# How a nanobody reads the Tdi1 C-terminal domain

## The target and its site

The target is a T6SS immunity protein, a Tdi1 C-terminal domain-containing protein from Blastocatellia; the sequence used may be one domain of it. Immunity proteins of this kind protect bacteria from toxins delivered by type VI secretion systems.

Target sequence: MPLDRRLVVSSADLSEVRSALDSWSWLLRDDEWNPLMVSASGDVFLAHESGEIFRLDTGFGNLTRIAGTIAEFETLLENTEQAEDLLLTPVIEELLNSGRSLAPGQCFGFTILPVFREGSYAAANRFPLSALEHVRVTGEIHAQIQGIEDGQQIRLSVVE

The binder is a nanobody, a single antibody domain that recognizes its target mainly through three loops, CDR1, CDR2 and CDR3.

Starting binder sequence: QVQLVESGGGLVQAGGSLRLSCTASGYISRIYQMAWYRQAPGKERELVAAINYLGGPIYADSVKGRFTISRDNTKNTVSLQMDSLKPEDTAVYYCNALGLGRRGGPLQFFWGQGTQVTVSS

The two are predicted to dock like this:
Amino acid sequence: MPLDRRLVVSSADLSEVRSALDSWSWLLRDDEWNPLMVSASGDVFLAHESGEIFRLDTGFGNLTRIAGTIAEFETLLENTEQAEDLLLTPVIEELLNSGRSLAPGQCFGFTILPVFREGSYAAANRFPLSALEHVRVTGEIHAQIQGIEDGQQIRLSVVE
Amino acid sequence: QVQLVESGGGLVQAGGSLRLSCTASGYISRIYQMAWYRQAPGKERELVAAINYLGGPIYADSVKGRFTISRDNTKNTVSLQMDSLKPEDTAVYYCNALGLGRRGGPLQFFWGQGTQVTVSS
Repeated sequence: MPLDRRLVVSSADLSEVRSALDSWSWLLRDDEWNPLMVSASGDVFLAHESGEIFRLDTGFGNLTRIAGTIAEFETLLENTEQAEDLLLTPVIEELLNSGRSLAPGQCFGFTILPVFREGSYAAANRFPLSALEHVRVTGEIHAQIQGIEDGQQIRLSVVE
Repeated sequence: QVQLVESGGGLVQAGGSLRLSCTASGYISRIYQMAWYRQAPGKERELVAAINYLGGPIYADSVKGRFTISRDNTKNTVSLQMDSLKPEDTAVYYCNALGLGRRGGPLQFFWGQGTQVTVSS
């Protein structure tokens, strides 16, 4: 099944995405990473120098190994159920069906990052915005809160 | 250092309107989101509305269609237009911001002191 183009940020300049990933250097470290695509949900799919494919979850600020090769990754995207999990298809379709749309270079970013108490991945917490700014800003925020365990939501203390 | 200052609270009859405003005094180097919370007596503080740096809003279900959040990035000001007010909206309303303090860090939530909104039947 061909990948629905509405699930991927259109007209994304991958060299600019690589530059935006500077805010994620605390996670990406010294390895060589090549961005492959940015999903409409604001995640970045990356090829590691080893050939493995990872998803950068901009909501919780972590990397997940998705495939051992780019060919395997392409096969995963052709499987409807696996692509839906990787790209959050039900959420994106809910947004599109409600009349929201993405201009070139936009993704459905978060009003409140999912790592925070009132945040979520749900459609109600999504807004069209520049994918480059989304990648850059989420990396900046997550850099400040490094060390958060996967799946936990954070409530920061009231500032004194 | 940094203070968030709310204004616009008061007493209003049911069905009326109020506009709350919140401005940051002092230095905040970067604001990623601003929000309004409220707390009624005996209840937990709850999110009313939030708006991110790029203008994306979210609302609690109980206020959708009645309240509108907006922000003016040039003045570091967030506002909450509250229409069709109900007695159930009676609470202390708190301004909140997520941002970087002096010298680009650390990441903090900043809170105002609160403003009372009372809706009479």

Residues are numbered sequentially along each chain, not by an antibody scheme. Every structure and every effect on binding described here is the output of a structure prediction model; none was measured in a laboratory.

The site combines a helix, carrying the target's Val137, Glu140, Ile141 and Gln144, with strand residues Phe110, Phe127 and Leu129 and nearby loops that include Thr111, Ile112, Glu118 and Asn125. It is greasy in places, with polar groups between. In the starting model, the binder's CDR1 meets the helix, CDR2 covers the Thr111 and Phe127 region, and CDR3 reaches Phe116, Gln144 and Leu156.

## CDR1 at the helix, CDR2 at the Thr111 loop

Round 1 pairs Tyr32Arg with Gly56Glu. Together they are likely, relative to the parent sequence, to be strongly detrimental to binding the target. In the parent, the binder's Tyr32 lies against the target's Val137 and Ile141 and hydrogen-bonds to Glu140, while the backbone of Gly56 hydrogen-bonds to Thr111. The model offers no dependable placement for either new side chain, so their contacts cannot be read. One plausible reason is that arginine gives up the aromatic ring that suits Val137 and Ile141, but the pair cannot be separated. The parent is unchanged.

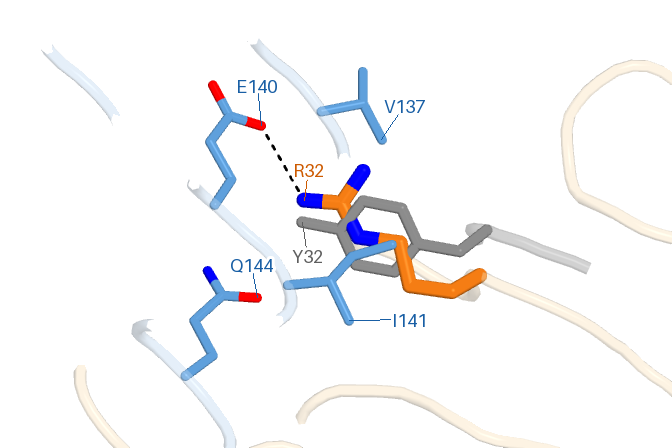
Close-up of Tyr32Arg near the target's Val137, Glu140, Ile141 and Gln144, with the old side chain gray, the new one orange and the target's residues blue. In every panel, a dashed line is a polar contact in that particular model; the text follows the consensus of the predictions, so the two can differ.

Round 2 tries Tyr32Asn and Ile58Glu. When both are introduced, the complex with the target is predicted to be much weaker. The binder's Ile58, in CDR2, starts out nestled among the target's Thr111, Ile112, Ala124 and Asn125. Again the new contacts are too uncertain to interpret. Both substitutions replace a large, partly or wholly hydrophobic side chain with a more polar one, which may explain the loss. Neither is kept.

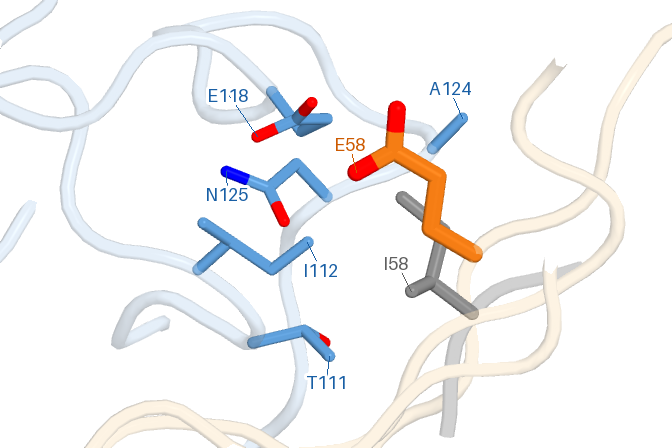
Close-up of Ile58Glu near the target's Thr111, Ile112, Glu118, Ala124 and Asn125.

## The CDR2 glycines and CDR3

Round 3 combines Gly56Ala, Ile58Val and Phe110Met. This variant's affinity for the target is predicted to fall sharply. Ala56 now touches the target's Phe127, but the backbone hydrogen bond from position 56 to Thr111 is gone. Val58 keeps Thr111 and Ile112 while losing Ala124 and Asn125. In CDR3, the binder's Phe110 had rested on the target's Val159; Met110 has no lasting contact. The shorter valine probably fills less of its pocket, though the drop belongs to all three changes together. The parent sequence stands.

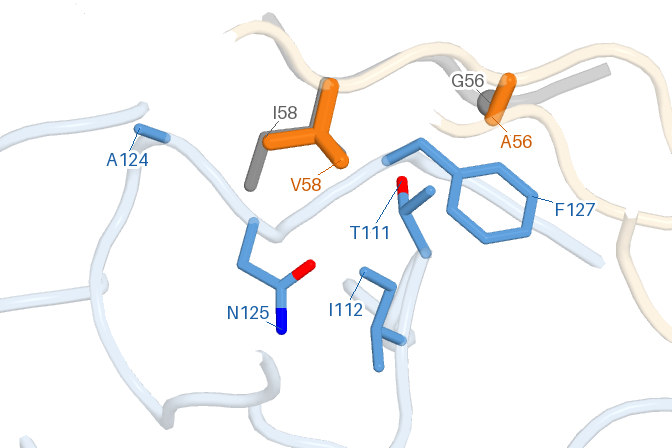
Close-up of Ile58Val and Gly56Ala near the target's Thr111, Ile112, Ala124, Asn125 and Phe127.

Round 4 brings in Gly55Asp and Gly56Ser. Carrying them, the binder is expected to form an interaction with the target that is far weaker than that of the parent sequence. Ser56 does hydrogen-bond to Thr111 and touches Phe127, yet Asp55 finds no stable partner. Elsewhere, the binder's Asn52 loses its side-chain hydrogen bond to the backbone of the target's Phe110, and the binder's Phe109 leaves Leu156. Those losses may outweigh what Ser56 offers. Both glycines stay.

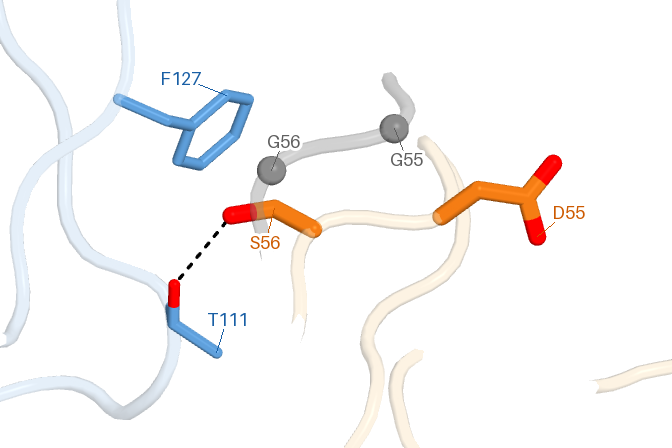
Close-up of Gly56Ser and Gly55Asp near the target's Thr111 and Phe127.

Round 5 tests Gly56Leu with Leu107Thr. The pair is likely, relative to the parent sequence, to be severely detrimental to binding the target. The binder's Leu107, in CDR3, previously sat against the target's Gln144 and Leu156. With no trustworthy view of either replacement, the cause stays open; threonine is smaller and more polar than leucine, which may cost hydrophobic contact. The starting sequence remains the parent.

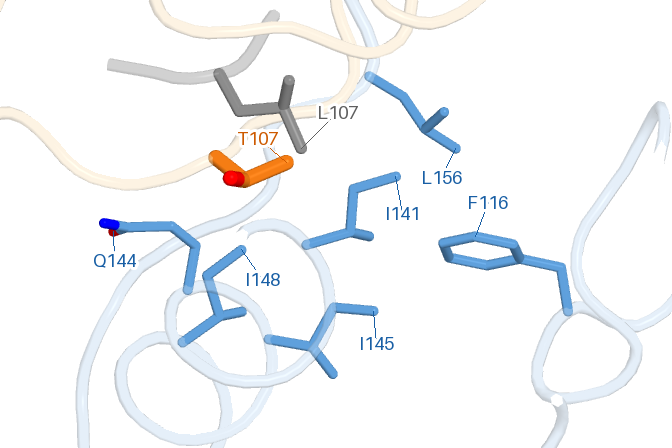
Close-up of Leu107Thr near the target's Phe116, Ile141, Gln144, Ile145, Ile148 and Leu156.

## Position 57 and its neighbours

Round 6 makes one change, Pro57Asp. When it is introduced, the complex with the target is predicted to be tighter. The binder's Pro57 had leaned on the target's Phe127. Asp57 instead hydrogen-bonds to Thr111 through its backbone, taking over the role Gly56 had. Around it, Leu54 reaches Phe127, Asn52 adds a side-chain hydrogen bond to the backbone of Thr111, and Tyr32 hydrogen-bonds to Gln144. The gain plausibly comes from added polar contacts while Phe127 stays covered. Pro57Asp is carried forward.

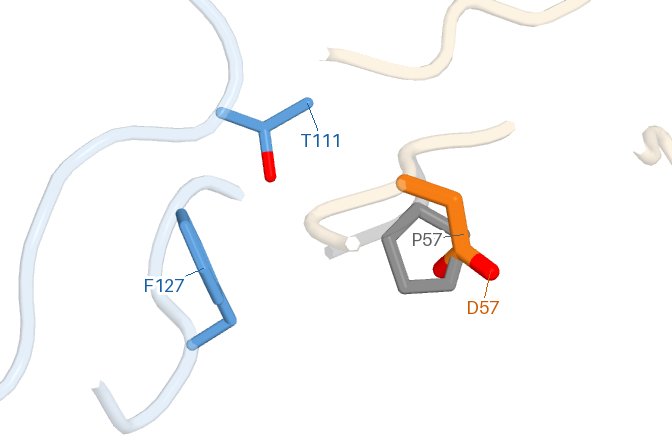
Close-up of Pro57Asp near the target's Thr111 and Phe127.

Round 7 adds Leu54Met, Gly56Leu and Phe109Ile to that new parent. The triple variant's affinity for the target is predicted to decrease greatly. In the parent, the binder's Leu54 spans the target's Phe127, Leu129 and Val137, Phe109 rests on Phe116, and Gly56 only grazes Thr111 and Phe127. None of the three new side chains is placed reliably, so the contacts do not say which one does the harm. All three are dropped.

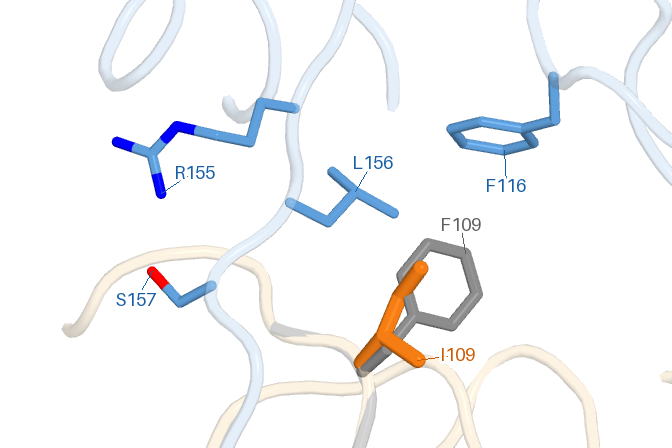
Close-up of Phe109Ile near the target's Phe116, Arg155, Leu156 and Ser157.

## The hydroxyl of Tyr32

Round 8 is the single substitution Tyr32Phe. Carrying it, the binder is expected to form an interaction with the target that is weaker than that of the parent sequence. The ring still lies against Ile141, and the binder's Phe109 even gains contact with Ile154. What disappears is the hydrogen bond to Gln144. Phenylalanine is tyrosine without its hydroxyl, so the loss of that polar partner is the likeliest reason. Tyr32 is retained.

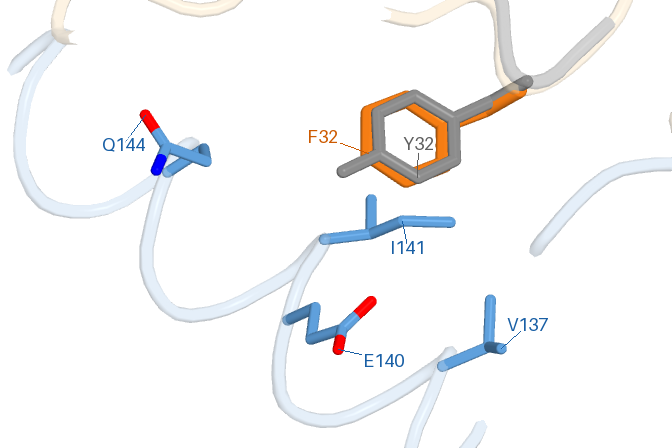
Close-up of Tyr32Phe near the target's Val137, Glu140, Ile141 and Gln144.

## CDR2 and CDR3 together

Round 9 introduces Gly56Tyr, Pro106Ala and Phe109His. The set is likely, relative to the parent sequence, to be highly detrimental to binding the target. The binder's Pro106 has no steady contact to lose, whereas Phe109 touches Phe116. The model is unsure of all three replacements; a bulky tyrosine in place of glycine may crowd the interface, but this remains a guess. The parent does not change.

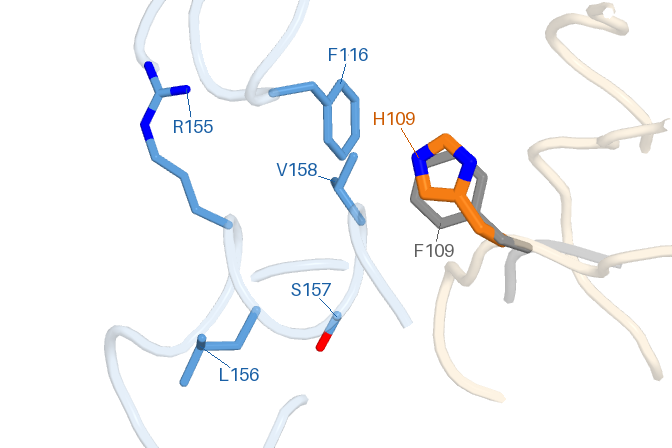
Close-up of Phe109His near the target's Phe116, Arg155, Leu156, Ser157 and Val158.

Round 10 joins Asn52Gly, Gly56Tyr and Ile58Gly. When they are introduced, the complex with the target is predicted to be far weaker. In the parent, the binder's Asn52 side chain hydrogen-bonds to the backbones of Phe110 and Thr111, and Ile58 covers Thr111, Ile112 and Asn125. Glycine has no side chain to do either job, which probably contributes, although the new arrangement is not predicted with confidence. Nothing is adopted.

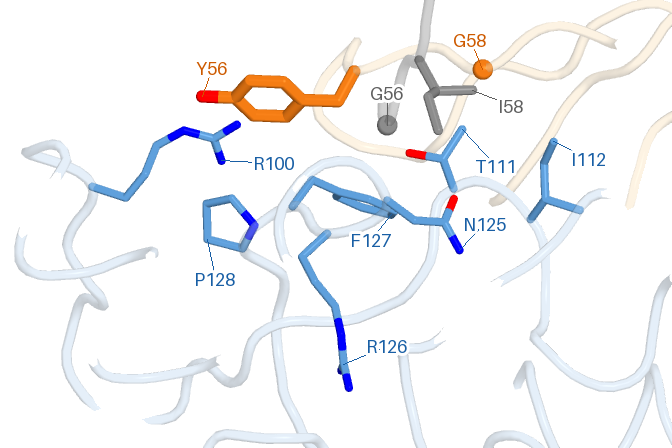
Close-up of Gly56Tyr and Ile58Gly near the target's Arg100, Thr111, Ile112, Asn125, Arg126, Phe127 and Pro128.

Round 11 changes only Gly55Ala. The variant's affinity for the target is predicted to drop markedly. Position 55 has little direct contact before and none that lasts after. The visible losses lie elsewhere: Tyr32's hydrogen bond to Gln144 and Leu54's contact with Val137. These seem modest beside so large a drop. Glycine's unusual backbone freedom may matter here, but the contacts do not prove it. Gly55 stays.

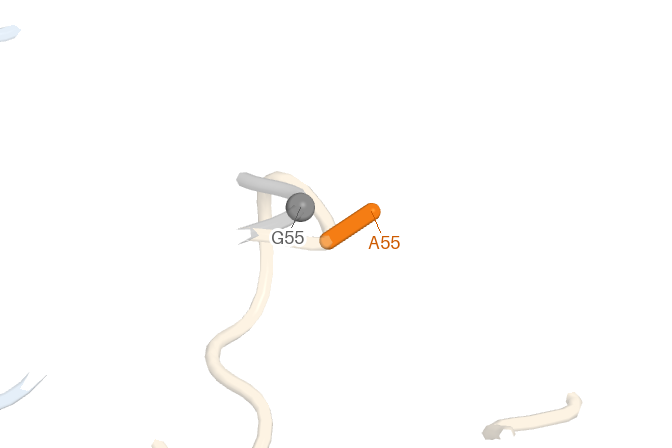
Close-up of Gly55Ala, where no target residue is close enough to be drawn.

Round 12 combines Ile58Leu with Pro106Lys. Carrying both, the binder is expected to form an interaction with the target that is stronger than that of the parent sequence. Leu58 keeps Thr111, Ile112 and Asn125 and adds Ala124, while Lys106, like the proline before it, makes no steady contact. Phe109 gains Ile154, and Tyr32 loses its hydrogen bond to Gln144. Leucine's fuller hydrophobic contact is a reasonable explanation, but Lys106 was not tested separately. Both join the parent.

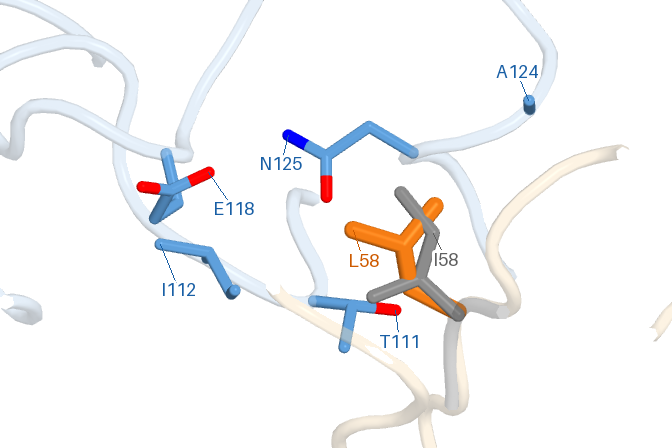
Close-up of Ile58Leu near the target's Thr111, Ile112, Glu118, Ala124 and Asn125.

## Across all three loops

Round 13 applies Gln33Ile, Leu54Ala and Phe109Asp. The trio is likely, relative to the parent sequence, to be beneficial for binding the target. Ile33, in CDR1, settles on the target's Ile112, where glutamine had made only marginal contact. Ala54 keeps Phe127 but gives up Leu129, Glu133 and Val137; the binder's Tyr53 now reaches Leu129 and Glu133. Asp109 keeps Leu156 and loses Phe116 and Ile154. Matching isoleucine to isoleucine may help, but no single change can claim the gain. All three are carried forward.

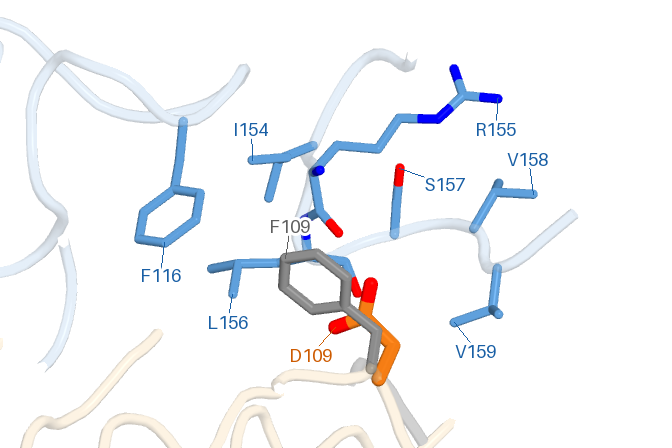
Close-up of Phe109Asp near the target's Phe116, Ile154, Arg155, Leu156, Ser157, Val158 and Val159.

Round 14 tries Leu58Lys, Leu107Phe and Asp109Asn. When they are introduced, the complex with the target is predicted to be weaker. Lys58 hydrogen-bonds to the backbone of Glu118 but retains only Thr111 from leucine's former surroundings. Phe107 trades Phe116 for Ile145 while keeping Gln144, and Asn109 adds a hydrogen bond to the backbone of Arg155. The new polar contacts may not repay the hydrophobic cover lost at position 58. The parent is left alone.

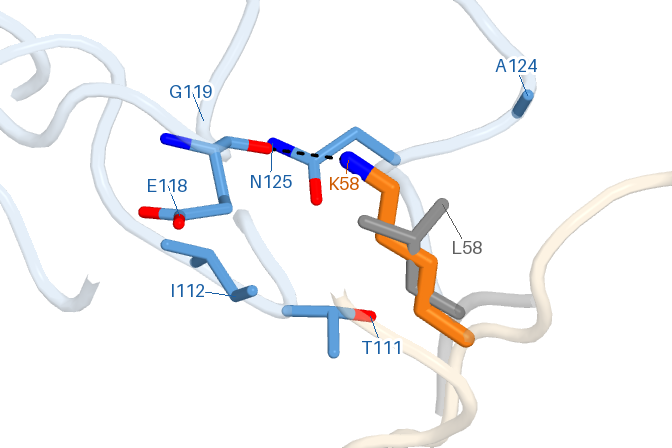
Close-up of Leu58Lys near the target's Thr111, Ile112, Glu118, Gly119, Ala124 and Asn125.

Round 15 is Ala50Gln alone. The variant's affinity for the target is predicted to fall steeply. The binder's Ala50, in CDR2, sits against Ile112. Where glutamine would go is not clear from the model, but a longer, polar side chain probably suits this small hydrophobic contact poorly. Ala50 is kept.

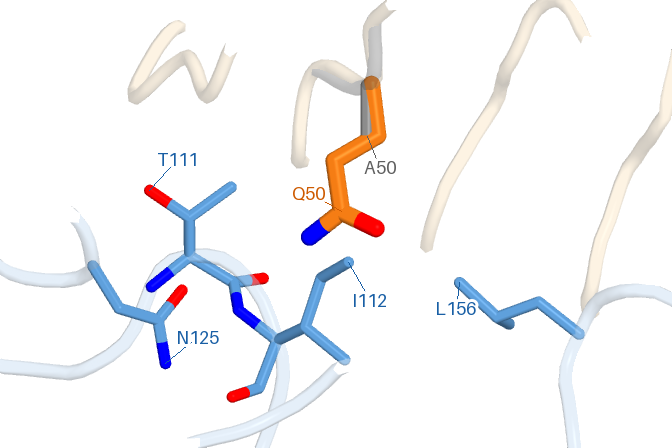
Close-up of Ala50Gln, laid onto the earlier design's pose, near the target's Thr111, Ile112, Asn125 and Leu156.

Round 16 pairs Tyr32Lys with Asp57His. Carrying both, the binder is expected to form an interaction with the target that is weaker than that of the parent sequence. Lys32 forms a salt bridge with Glu140 and still touches Ile141, but Val137 is lost, and so is the salt bridge between the binder's Arg30 and Glu140. His57 preserves the backbone hydrogen bond to Thr111. The new charge pair may simply replace an existing one at the cost of an aromatic ring. Neither substitution is taken up.

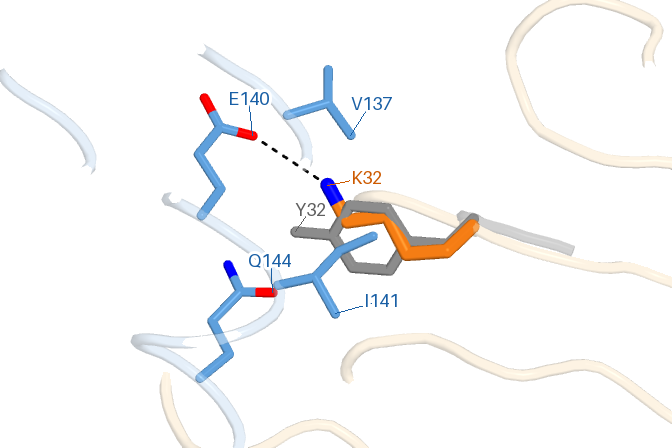
Close-up of Tyr32Lys near the target's Val137, Glu140, Ile141 and Gln144.

The best design is therefore the parent from round 13, carrying Gln33Ile, Leu54Ala, Pro57Asp, Ile58Leu, Pro106Lys and Phe109Asp. It is predicted to bind far better than the starting sequence.

Final binder sequence: QVQLVESGGGLVQAGGSLRLSCTASGYISRIYIMAWYRQAPGKERELVAAINYAGGDLYADSVKGRFTISRDNTKNTVSLQMDSLKPEDTAVYYCNALGLGRRGGKLQDFWGQGTQVTVSS

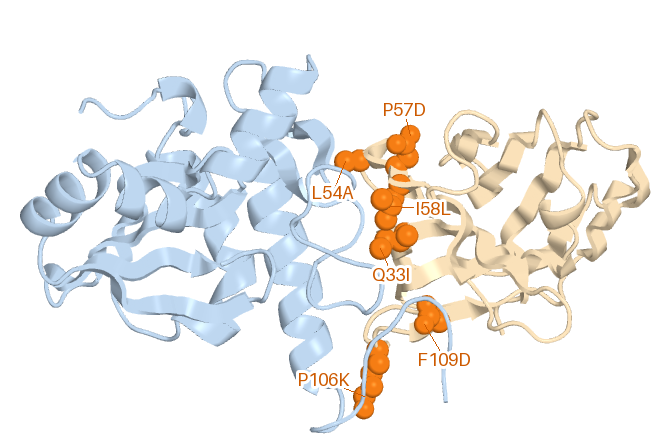
The whole final complex, with the target pale blue, the binder pale orange and the side chains that differ from the start shown as orange spheres.

## What this target wants from a binder

At the helix, the predictions favor tyrosine at position 32: a ring for Val137 and Ile141, and a hydroxyl for a polar partner, Glu140 or Gln144. Removing the hydroxyl alone is predicted to hurt; arginine, asparagine and lysine also accompany losses, though always with a second change. Arg30 complements Glu140.

Around Ile112, they favor hydrophobic side chains that fit: small alanine at 50, leucine at 58 and, less certainly, isoleucine at 33. Glutamate, glycine, lysine and the shorter valine at 58 all appear in weaker variants, each alongside other changes.

At Thr111 and Phe110, they favor Asn52 for its side-chain hydrogen bonds to the target's backbone, and aspartate over proline at 57. Gly55 is best left alone, since even alanine is predicted to be costly. Gly56 also looks worth keeping: every variant that replaces it is predicted to be much weaker, but never in isolation.

In CDR3, leucine at 107 remains the safer choice. Position 109 is less clear: aspartate arrives with a gain, while isoleucine, histidine and asparagine arrive with losses, all in combinations. The broad caution is against placing charge or bulk where a small or greasy side chain already fits, and against assuming that a new hydrogen bond or salt bridge will pay for the contacts it displaces.